User: This site on the target sets an awkward chemical problem. Aromatic rings that want greasy cover sit among polar loops, with acidic and basic groups close by that want partners. How might a small helical binder satisfy both? The target is a DUF7574 domain-containing protein from Actinomycetes, and a 78-residue minibinder is the starting point.
Target sequence: MRANIYFSPEKSGLSIVGELDFSDGNYCFNYTVVWQNNTTHRLYMADDAGCSCPSPFEDTAIGDLTEITTPQVLITHLNKRFAAASNPSCDLGDIGALIQKARDIGNFTIDRAA
Starting binder sequence: PSEEELREIEREYEFQVAMDERMRVKDLALVEARAAAAPEPGSEAGRREKASSMRKVNESSARFLRHARRKYEREVSQ

Predicted starting complex, target first:
């Protein structure tokens, strides 16, 4: 098995902070997942969706992730996804909880050493 | 296939089974929550709708697992 950042994040030095499912159920997934790098504590996100024969994030490499450079990046993304979803599995409470956790544990410092 | 390839094929199958379990548990919980929040919870129509939704989740799981199994068997026999 390839190192899958969703099922074996530790093999890539990552931990899952949380996940939200924007699917309507129906044996589909429509995830946004937030990972934290175990060394830098910086946060990253990606979306993936599928139905019937899903393998979440099977083709997602670390380089495909989007860094959450500020909490606003995550907030804007999740609000857009929630607004676009029809009868999503997650609710606003779930979204708020993930945002709060990200604020609590994330490293948002700017790296001045280029 | 080599021993390493067989191990990788088996790990992939186990991954598919684990994914199915996660999806099934989540979708069954969603059916329960939506049935409880319905306008007339516990009505005959509500119970029928809940049962139909549960059946659909289990049918989807069976289909997913059959697909995963067929893929596994095909790859092992190459």
């Amino acid at each position: 098995m390839r190192a899958n950042i969703y099922f074996s994040p530790e093999k890539s030095g990552l931990s899952i902070v949380g996940e939200l499912d924007f699917s309507d159920g129906n044996y589909c997934f429509n995830y946004t997942v937030v990972w934290q790098n175990n060394t830098t504590h910086r946060l990253y996100m990606a979306d993936d969706a599928g139905c019937s024969c899903p393998s979440p994030f099977e083709d997602t490499a670390i380089g495909d992730l989007t860094e959450i450079t500020t909490p606003q990046v995550l907030i804007t993304h999740l609000n857009k996804r929630f607004a676009a979803a029809s009868n999503p599995s997650c609710d606003l409470g779930d979204i708020g909880a993930l945002i709060q956790k990200a604020r609590d544990i994330g490293n948002f410092t700017i790296d001045r050493a280029a | 296939p080599s021993e390493e390839e067989l191990r990788e094929i088996e790990r992939e199958y186990e991954f598919q089974v684990a994914m199915d379990e996660r999806m099934r548990v989540k979708d069954l919980a969603l059916v329960e929550a939506r049935a409880a929040a319905a306008p007339e919870p516990g009505s005959e129509a509500g119970r029928r709708e809940k049962a139909s939704s549960m059946r659909k989740v289990n049918e989807s799981s069976a289909r997913f697992l059959r697909h995963a199994r067929r893929k596994y068997e095909r790859e092992v026999s190459q």

Reply: In the starting model, binder helix 1 runs past target F7, Y27, Y31 and P56, with binder K26 paired to target D21. Binder helix 2 lays F64 and V57 against target Y27. The structures and the binding effects here are all predictions from computer models, and none has been measured.

User: Take E12I with F15D, both in helix 1. Would this pair of mutations hurt how the binder sticks to the target?

Reply: E12 only grazes target M1, while F15 packs against F7 and S55. No, the pair should help, by prediction. D15 still touches F7, but I12 finds no steady partner and F64 loses its contact with C53. These contacts don't explain the gain, and the two mutations can't be separated. The parent sequence now carries I12 and D15.

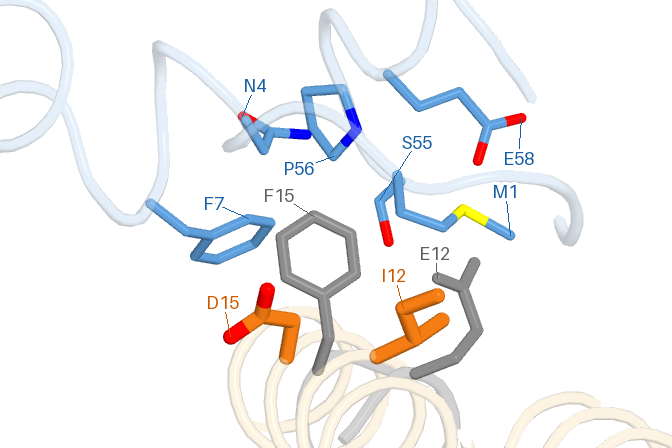
Close-up of F15D and E12I, old side chains gray and new ones orange, with target residues M1, N4, F7, S55, P56 and E58 in blue. Dashes in these pictures mark polar contacts in a single prediction; the text goes by what most predictions agree on, which may be fewer bonds.

User: Next, Q16R in helix 1 plus S60G in helix 2. Is that mutant a stronger or weaker binder than the parent sequence?

Reply: Q16 sits loosely near target C53 and S55, and S60 packs on Y27. Stronger, the model predicts. R16 now lies on F7 and P54 and its side chain hydrogen-bonds to the backbone of P54, while G60 keeps only a faint touch on Y27 and S52. Arginine's longer, charged side chain probably helps, though S60G may contribute. Both mutations carry forward.

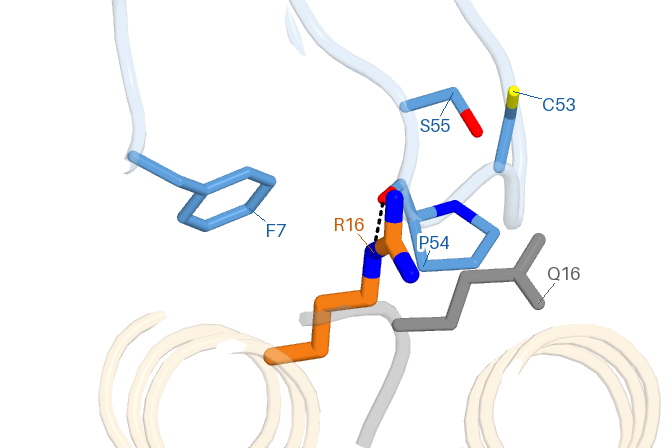
Close-up of Q16R with target residues F7, C53, P54 and S55.

User: True or false: H67F, in helix 2, strengthens binding to the target.

Reply: In the parent sequence, the H67 side chain hydrogen-bonds to the backbone of target S52 and rests on P54. False; predicted binding gets much weaker. F67 still rests on P54, but phenylalanine's side chain can't form a hydrogen bond, which may be part of the cost. H67 stays.

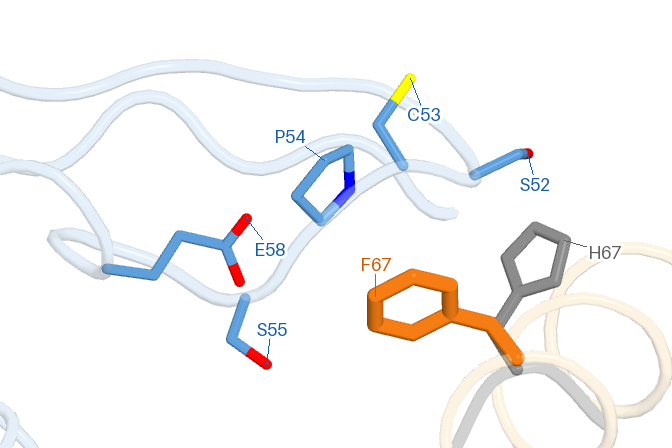
Close-up of H67F with target residues S52, C53, P54, S55 and E58.

User: Would a mutant with D27S in helix 1 and F64Y in helix 2 be preferred over the parent sequence for engaging the target?

Reply: D27 packs on target G25 and Y27 and hydrogen-bonds to the Y27 backbone. F64 covers Y27, S52, C53 and P54. No, the parent sequence is predicted to bind far better. The mutant isn't placed on the target with any confidence, so there are no new contacts to read. Serine removes a negative charge and tyrosine adds a polar hydroxyl; either could matter. Neither is kept.

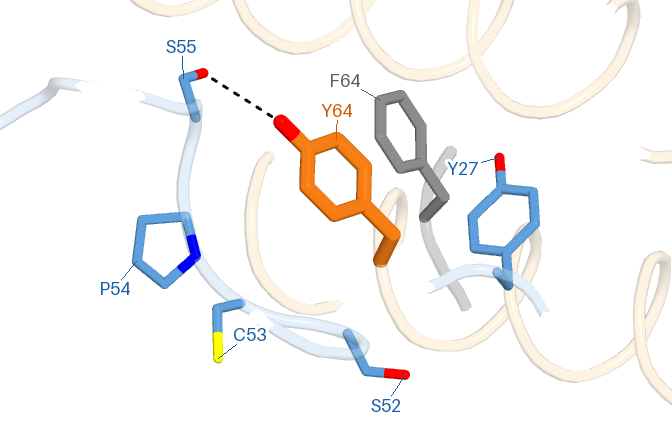
Close-up of F64Y with target residues Y27, S52, C53, P54 and S55.

User: I'd like to ask whether D15M in helix 1, together with R63E in helix 2, is bad news for binding.

Reply: D15 touches target F7, and R63 hardly reaches S52. No, it's predicted to be good news. M15 packs on F7 and E63 now packs on S52, although E8 and I9 lose M1 and H67 loses its hydrogen bond. Greasy methionine plausibly suits F7 better than a charged aspartate. Greasiness can't be the whole rule, since F15 was given up during an earlier gain, and R63E may share the credit. M15 and E63 join the parent sequence.

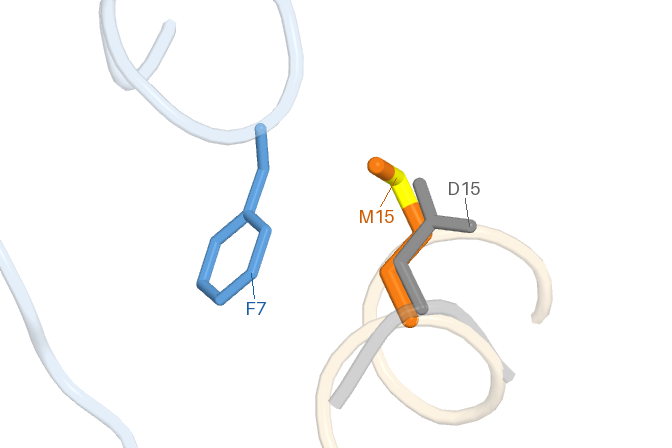
Close-up of D15M with target residue F7.

User: Would R22S in helix 1 and F64E in helix 2 hurt how this binder sticks to the target?

Reply: R22 hydrogen-bonds to target Y6, and F64 still covers Y27, S52, C53 and P54. Yes, the pair is predicted to hurt badly. Again the model settles on no reliable placement. A charged glutamate is a poor match for the greasy surface under F64, though losing R22 could add to the damage. The parent sequence is unchanged.

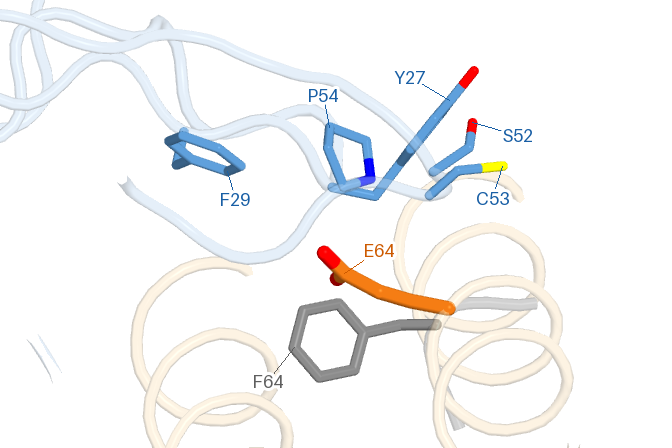
Close-up of F64E with target residues Y27, F29, S52, C53 and P54.

User: What about F64Y by itself? Is that mutant a stronger or weaker binder than the parent sequence?

Reply: The same four target residues, Y27, S52, C53 and P54, lie against F64. Weaker, and by a wide predicted margin. Y64 keeps only Y27, and R16 loses its hydrogen bond to the P54 backbone. The added hydroxyl, which is polar and takes up space, is the likely culprit, since nothing else was changed. F64 stays.

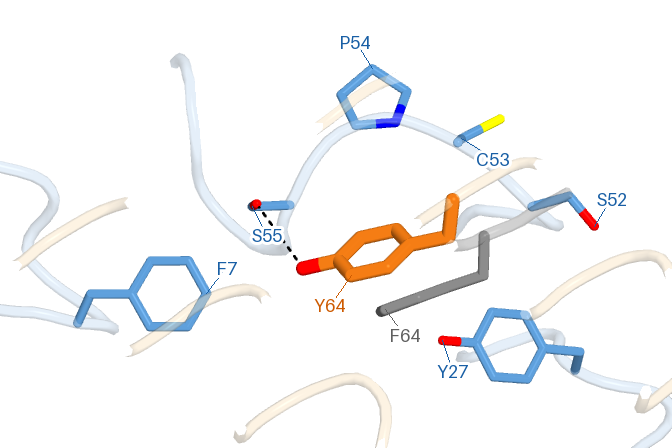
Close-up of F64Y alone with target residues F7, Y27, S52, C53, P54 and S55.

User: True or false: E63V, in helix 2, strengthens binding to the target.

Reply: E63 packs on target S52. False; predicted binding is essentially unchanged. V63 packs on S52 too, which suggests that this contact doesn't depend on a negative charge. E63 is retained.

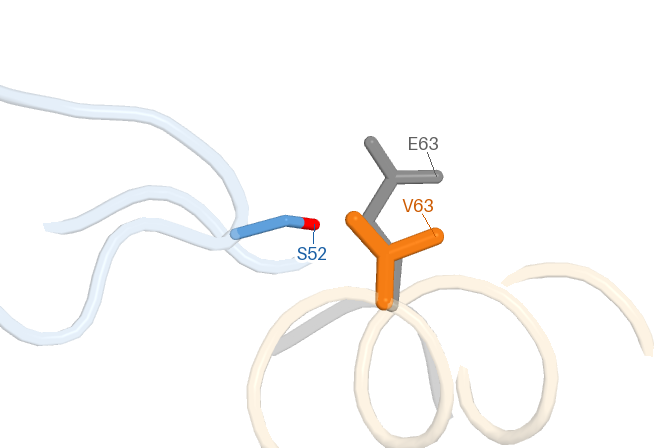
Close-up of E63V with target residue S52.

User: Would a mutant with E8Q and I9N, both in helix 1, be preferred over the parent sequence?

Reply: E8 hydrogen-bonds to target S8 and packs on K11, while I9 brushes M1. No, the parent sequence is predicted to bind far better. Q8 shifts to M1, N9 finds no steady partner, and I12 and R16 both lose F7. Giving up the negative charge near K11 may be costly, but the pair can't be untangled. Neither mutation is kept.

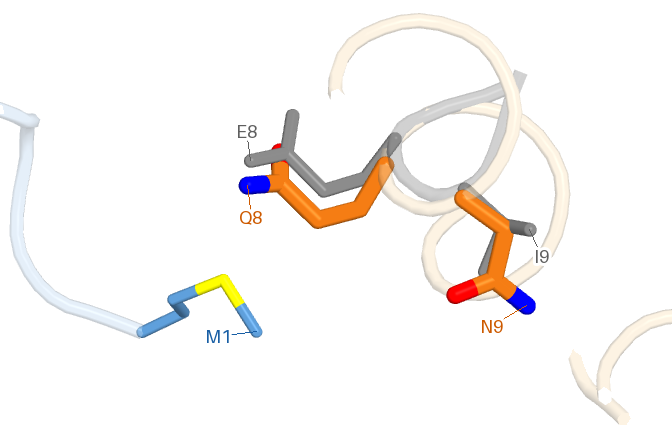
Close-up of E8Q and I9N, with the old binder laid onto the new pose, beside target residue M1.

User: I'd like to ask whether S61R, in helix 2, is bad news for the binder.

Reply: S61 packs on target Y27. No, it's good news, according to the prediction. R61 stays on Y27, while E8 and I9 regain M1 and K56 reaches N26. Arginine's longer side chain can probably cover more of the tyrosine than serine could. R61 enters the parent sequence.

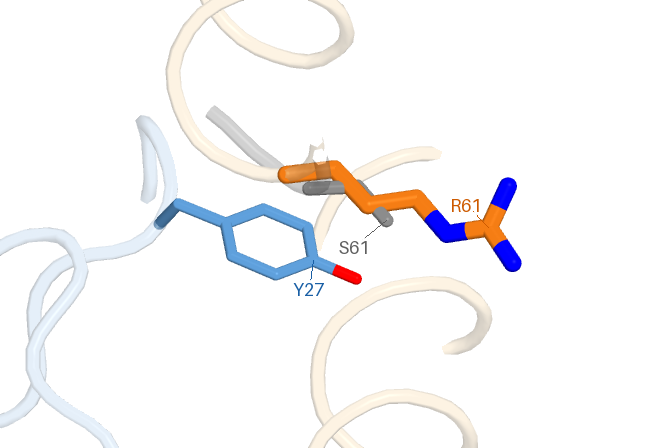
Close-up of S61R with target residue Y27.

User: Would I12E in helix 1 plus S52E in helix 2 hurt how this binder sticks to the target?

Reply: I12 now packs on target F7, whereas the binder's own S52 touches nothing steadily. No, likely no real effect, by prediction. E12 leaves F7 and only skims target N4 and S8, and the binder's E52 still has no partner. The greasy contact from position 12 may be dispensable, unless S52E hides a cost. The parent sequence stands.

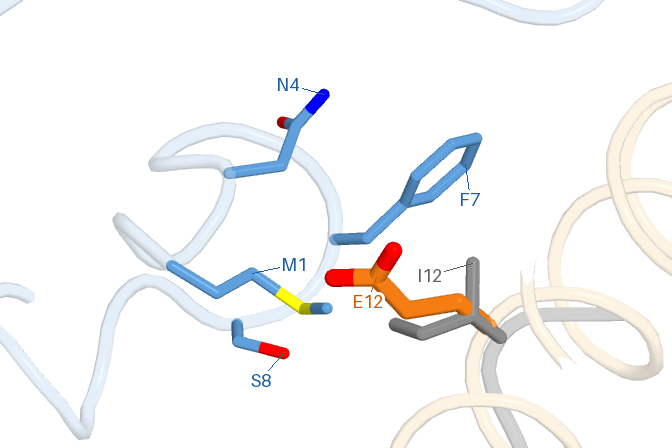
Close-up of I12E with target residues M1, N4, F7 and S8.

User: Is the mutant with R16A in helix 1 and F64L in helix 2 a stronger or weaker binder than the parent sequence?

Reply: R16 packs on target F7 and P54 and hydrogen-bonds to the P54 backbone; F64 covers Y27, S52, C53 and P54. Weaker, by a large predicted margin. A16 barely meets P54, while L64 touches the same four residues as before. Alanine is too short to replace arginine's contacts, and leucine lacks an aromatic ring, so either loss may contribute. Both mutations are dropped.

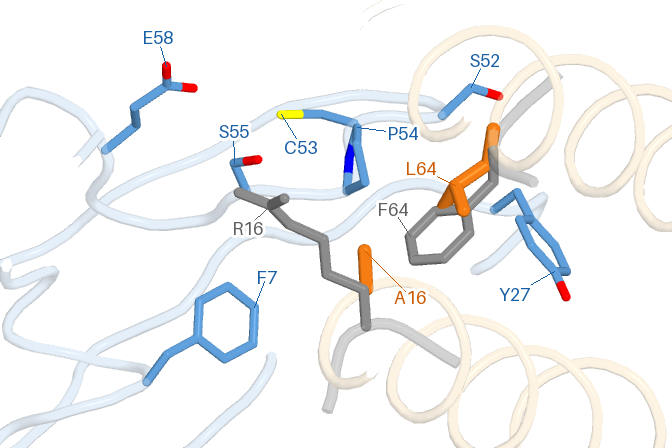
Close-up of F64L and R16A with target residues F7, Y27, S52, C53, P54, S55 and E58.

User: True or false: E63K with E75P, both in helix 2, strengthens binding to the target.

Reply: E63 packs on target S52, and E75 only skims M1. False; binding is predicted to get weaker. K63 remains on S52, P75 has no steady contact, and E8 loses its hydrogen bond to S8. Proline fits poorly within a helix, which may matter, but the charge reversal at 63 could also be to blame. Neither is adopted.

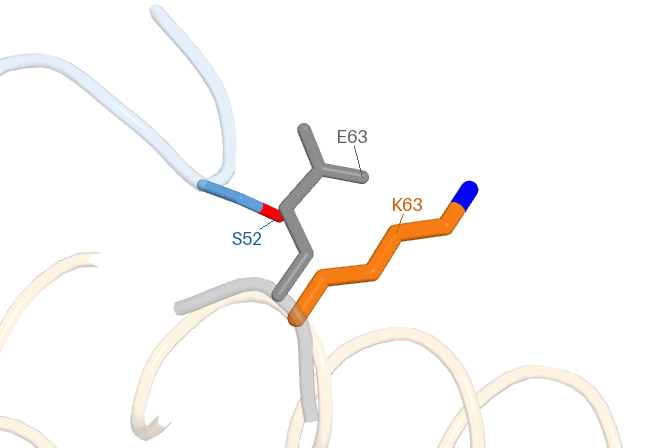
Close-up of E63K with target residue S52.

User: Would R24W in helix 1 and K71Y in helix 2 make a mutant preferred over the parent sequence?

Reply: R24 packs on target Y27 and its backbone hydrogen-bonds there, while K71 forms a salt bridge with E58. No; neither is predicted to bind better. W24 keeps both kinds of contact. Y71 hydrogen-bonds to E58 and packs on P54 and S55, which plausibly makes up for the lost salt bridge. The parent sequence keeps R24 and K71.

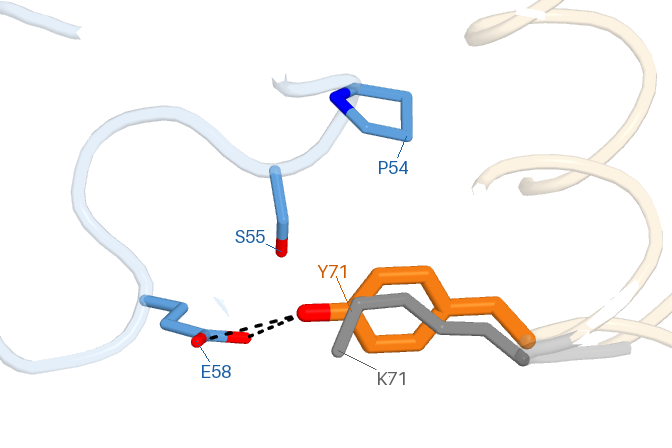
Close-up of K71Y with target residues P54, S55 and E58.

User: I'd like to ask whether V57I, in helix 2, is bad news for binding.

Reply: V57 packs on target Y27. It's predicted to be neither good nor bad. I57 packs there as well, and both side chains are greasy and branched, so a similar result makes sense. V57 remains.

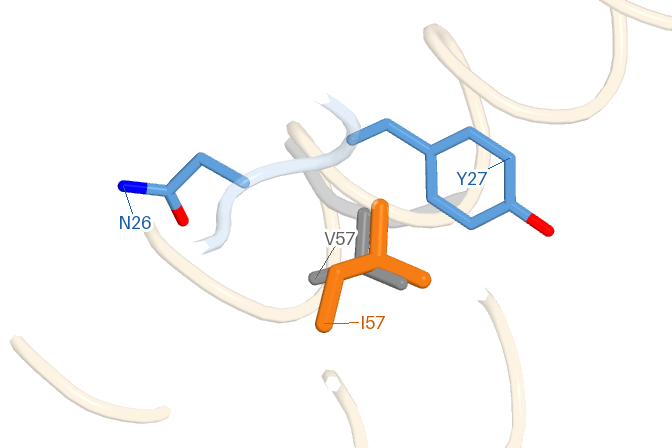
Close-up of V57I with target residues N26 and Y27.

User: Would R16L and M23F, both in helix 1, hurt how this binder sticks to the target?

Reply: R16 holds target F7 and P54, including the hydrogen bond to the P54 backbone, and M23 packs on Y27 and C28. Yes, the pair is predicted to hurt severely. L16 still packs on F7 and P54, but leucine's side chain can't hydrogen-bond. F23 trades C28 for F29, and R24 and D27 stop packing on Y27. The blame can't be divided, and neither mutation is kept.

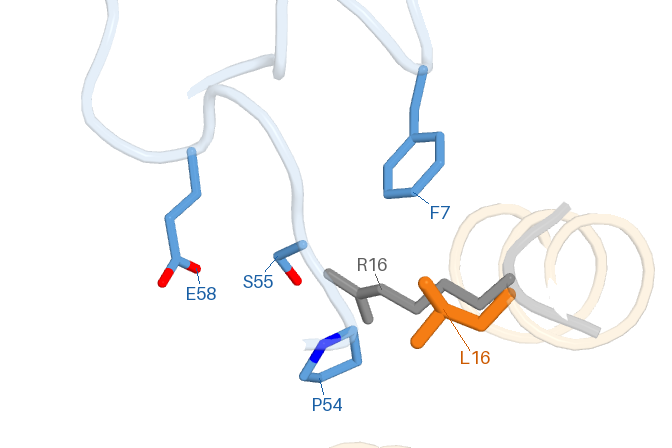
Close-up of R16L with target residues F7, P54, S55 and E58.

User: And V57T, in helix 2: is that mutant a stronger or weaker binder than the parent sequence?

Reply: V57 is still packed on target Y27. Weaker, and the predicted loss is large. T57 also packs on Y27, so the contacts alone don't show why. Threonine is close to valine in size but carries a polar hydroxyl, so polarity against the ring is a reasonable suspect. V57 stays.

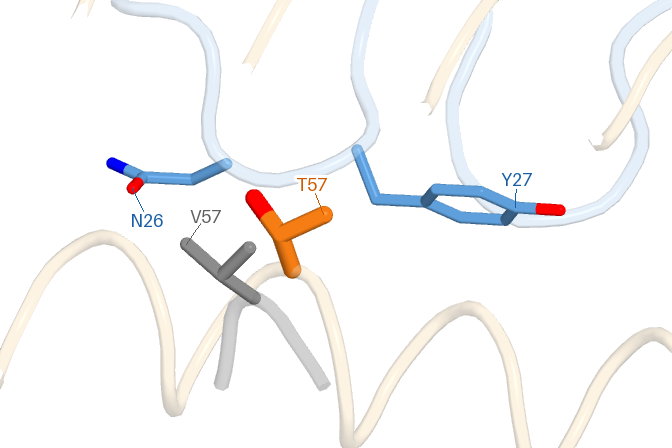
Close-up of V57T with target residues N26 and Y27.

User: Which sequence comes out best overall?

Reply: It is the parent sequence as it now stands, with I12, M15, R16, G60, R61 and E63 in place of the starting residues. It is predicted to bind far better than the starting design.
Final binder sequence: PSEEELREIERIYEMRVAMDERMRVKDLALVEARAAAAPEPGSEAGRREKASSMRKVNEGRAEFLRHARRKYEREVSQ

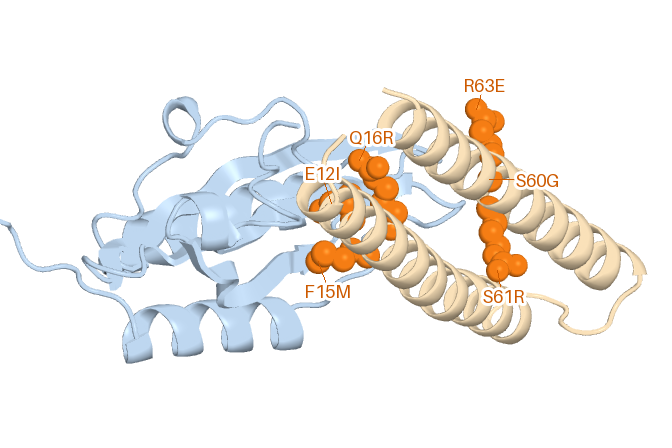
The whole final complex, with the target pale blue, the binder pale orange and the side chains that differ from the start shown as orange spheres.

User: So what does this target want from a binder?

Reply: The predictions favor a greasy core on helix 2 facing target Y27. Position 64 wants phenylalanine: tyrosine alone costs a great deal, and glutamate and leucine fail in pairs. Position 57 wants a greasy branched side chain, valine or isoleucine, and not threonine. Position 61 gains from arginine, and histidine at 67 shouldn't become phenylalanine.

On helix 1, arginine looks best at 16, where it meets F7 and P54, though every change there came with another mutation. Keeping E8 and I9 near K11 and M1 also looks wise, but they were only changed together. D27 and R22 make polar contacts worth preserving, though neither was tested alone.

Other places seem more forgiving. Position 63 accepts glutamate or valine, while lysine is doubtful because it arrived with a proline. Methionine at 15 is favored but not isolated, and position 12 has no clear preference. Tryptophan at 24 and tyrosine at 71 are tolerated together. Above all, the predictions advise against putting polar or charged groups into the greasy patch at 57 and 64.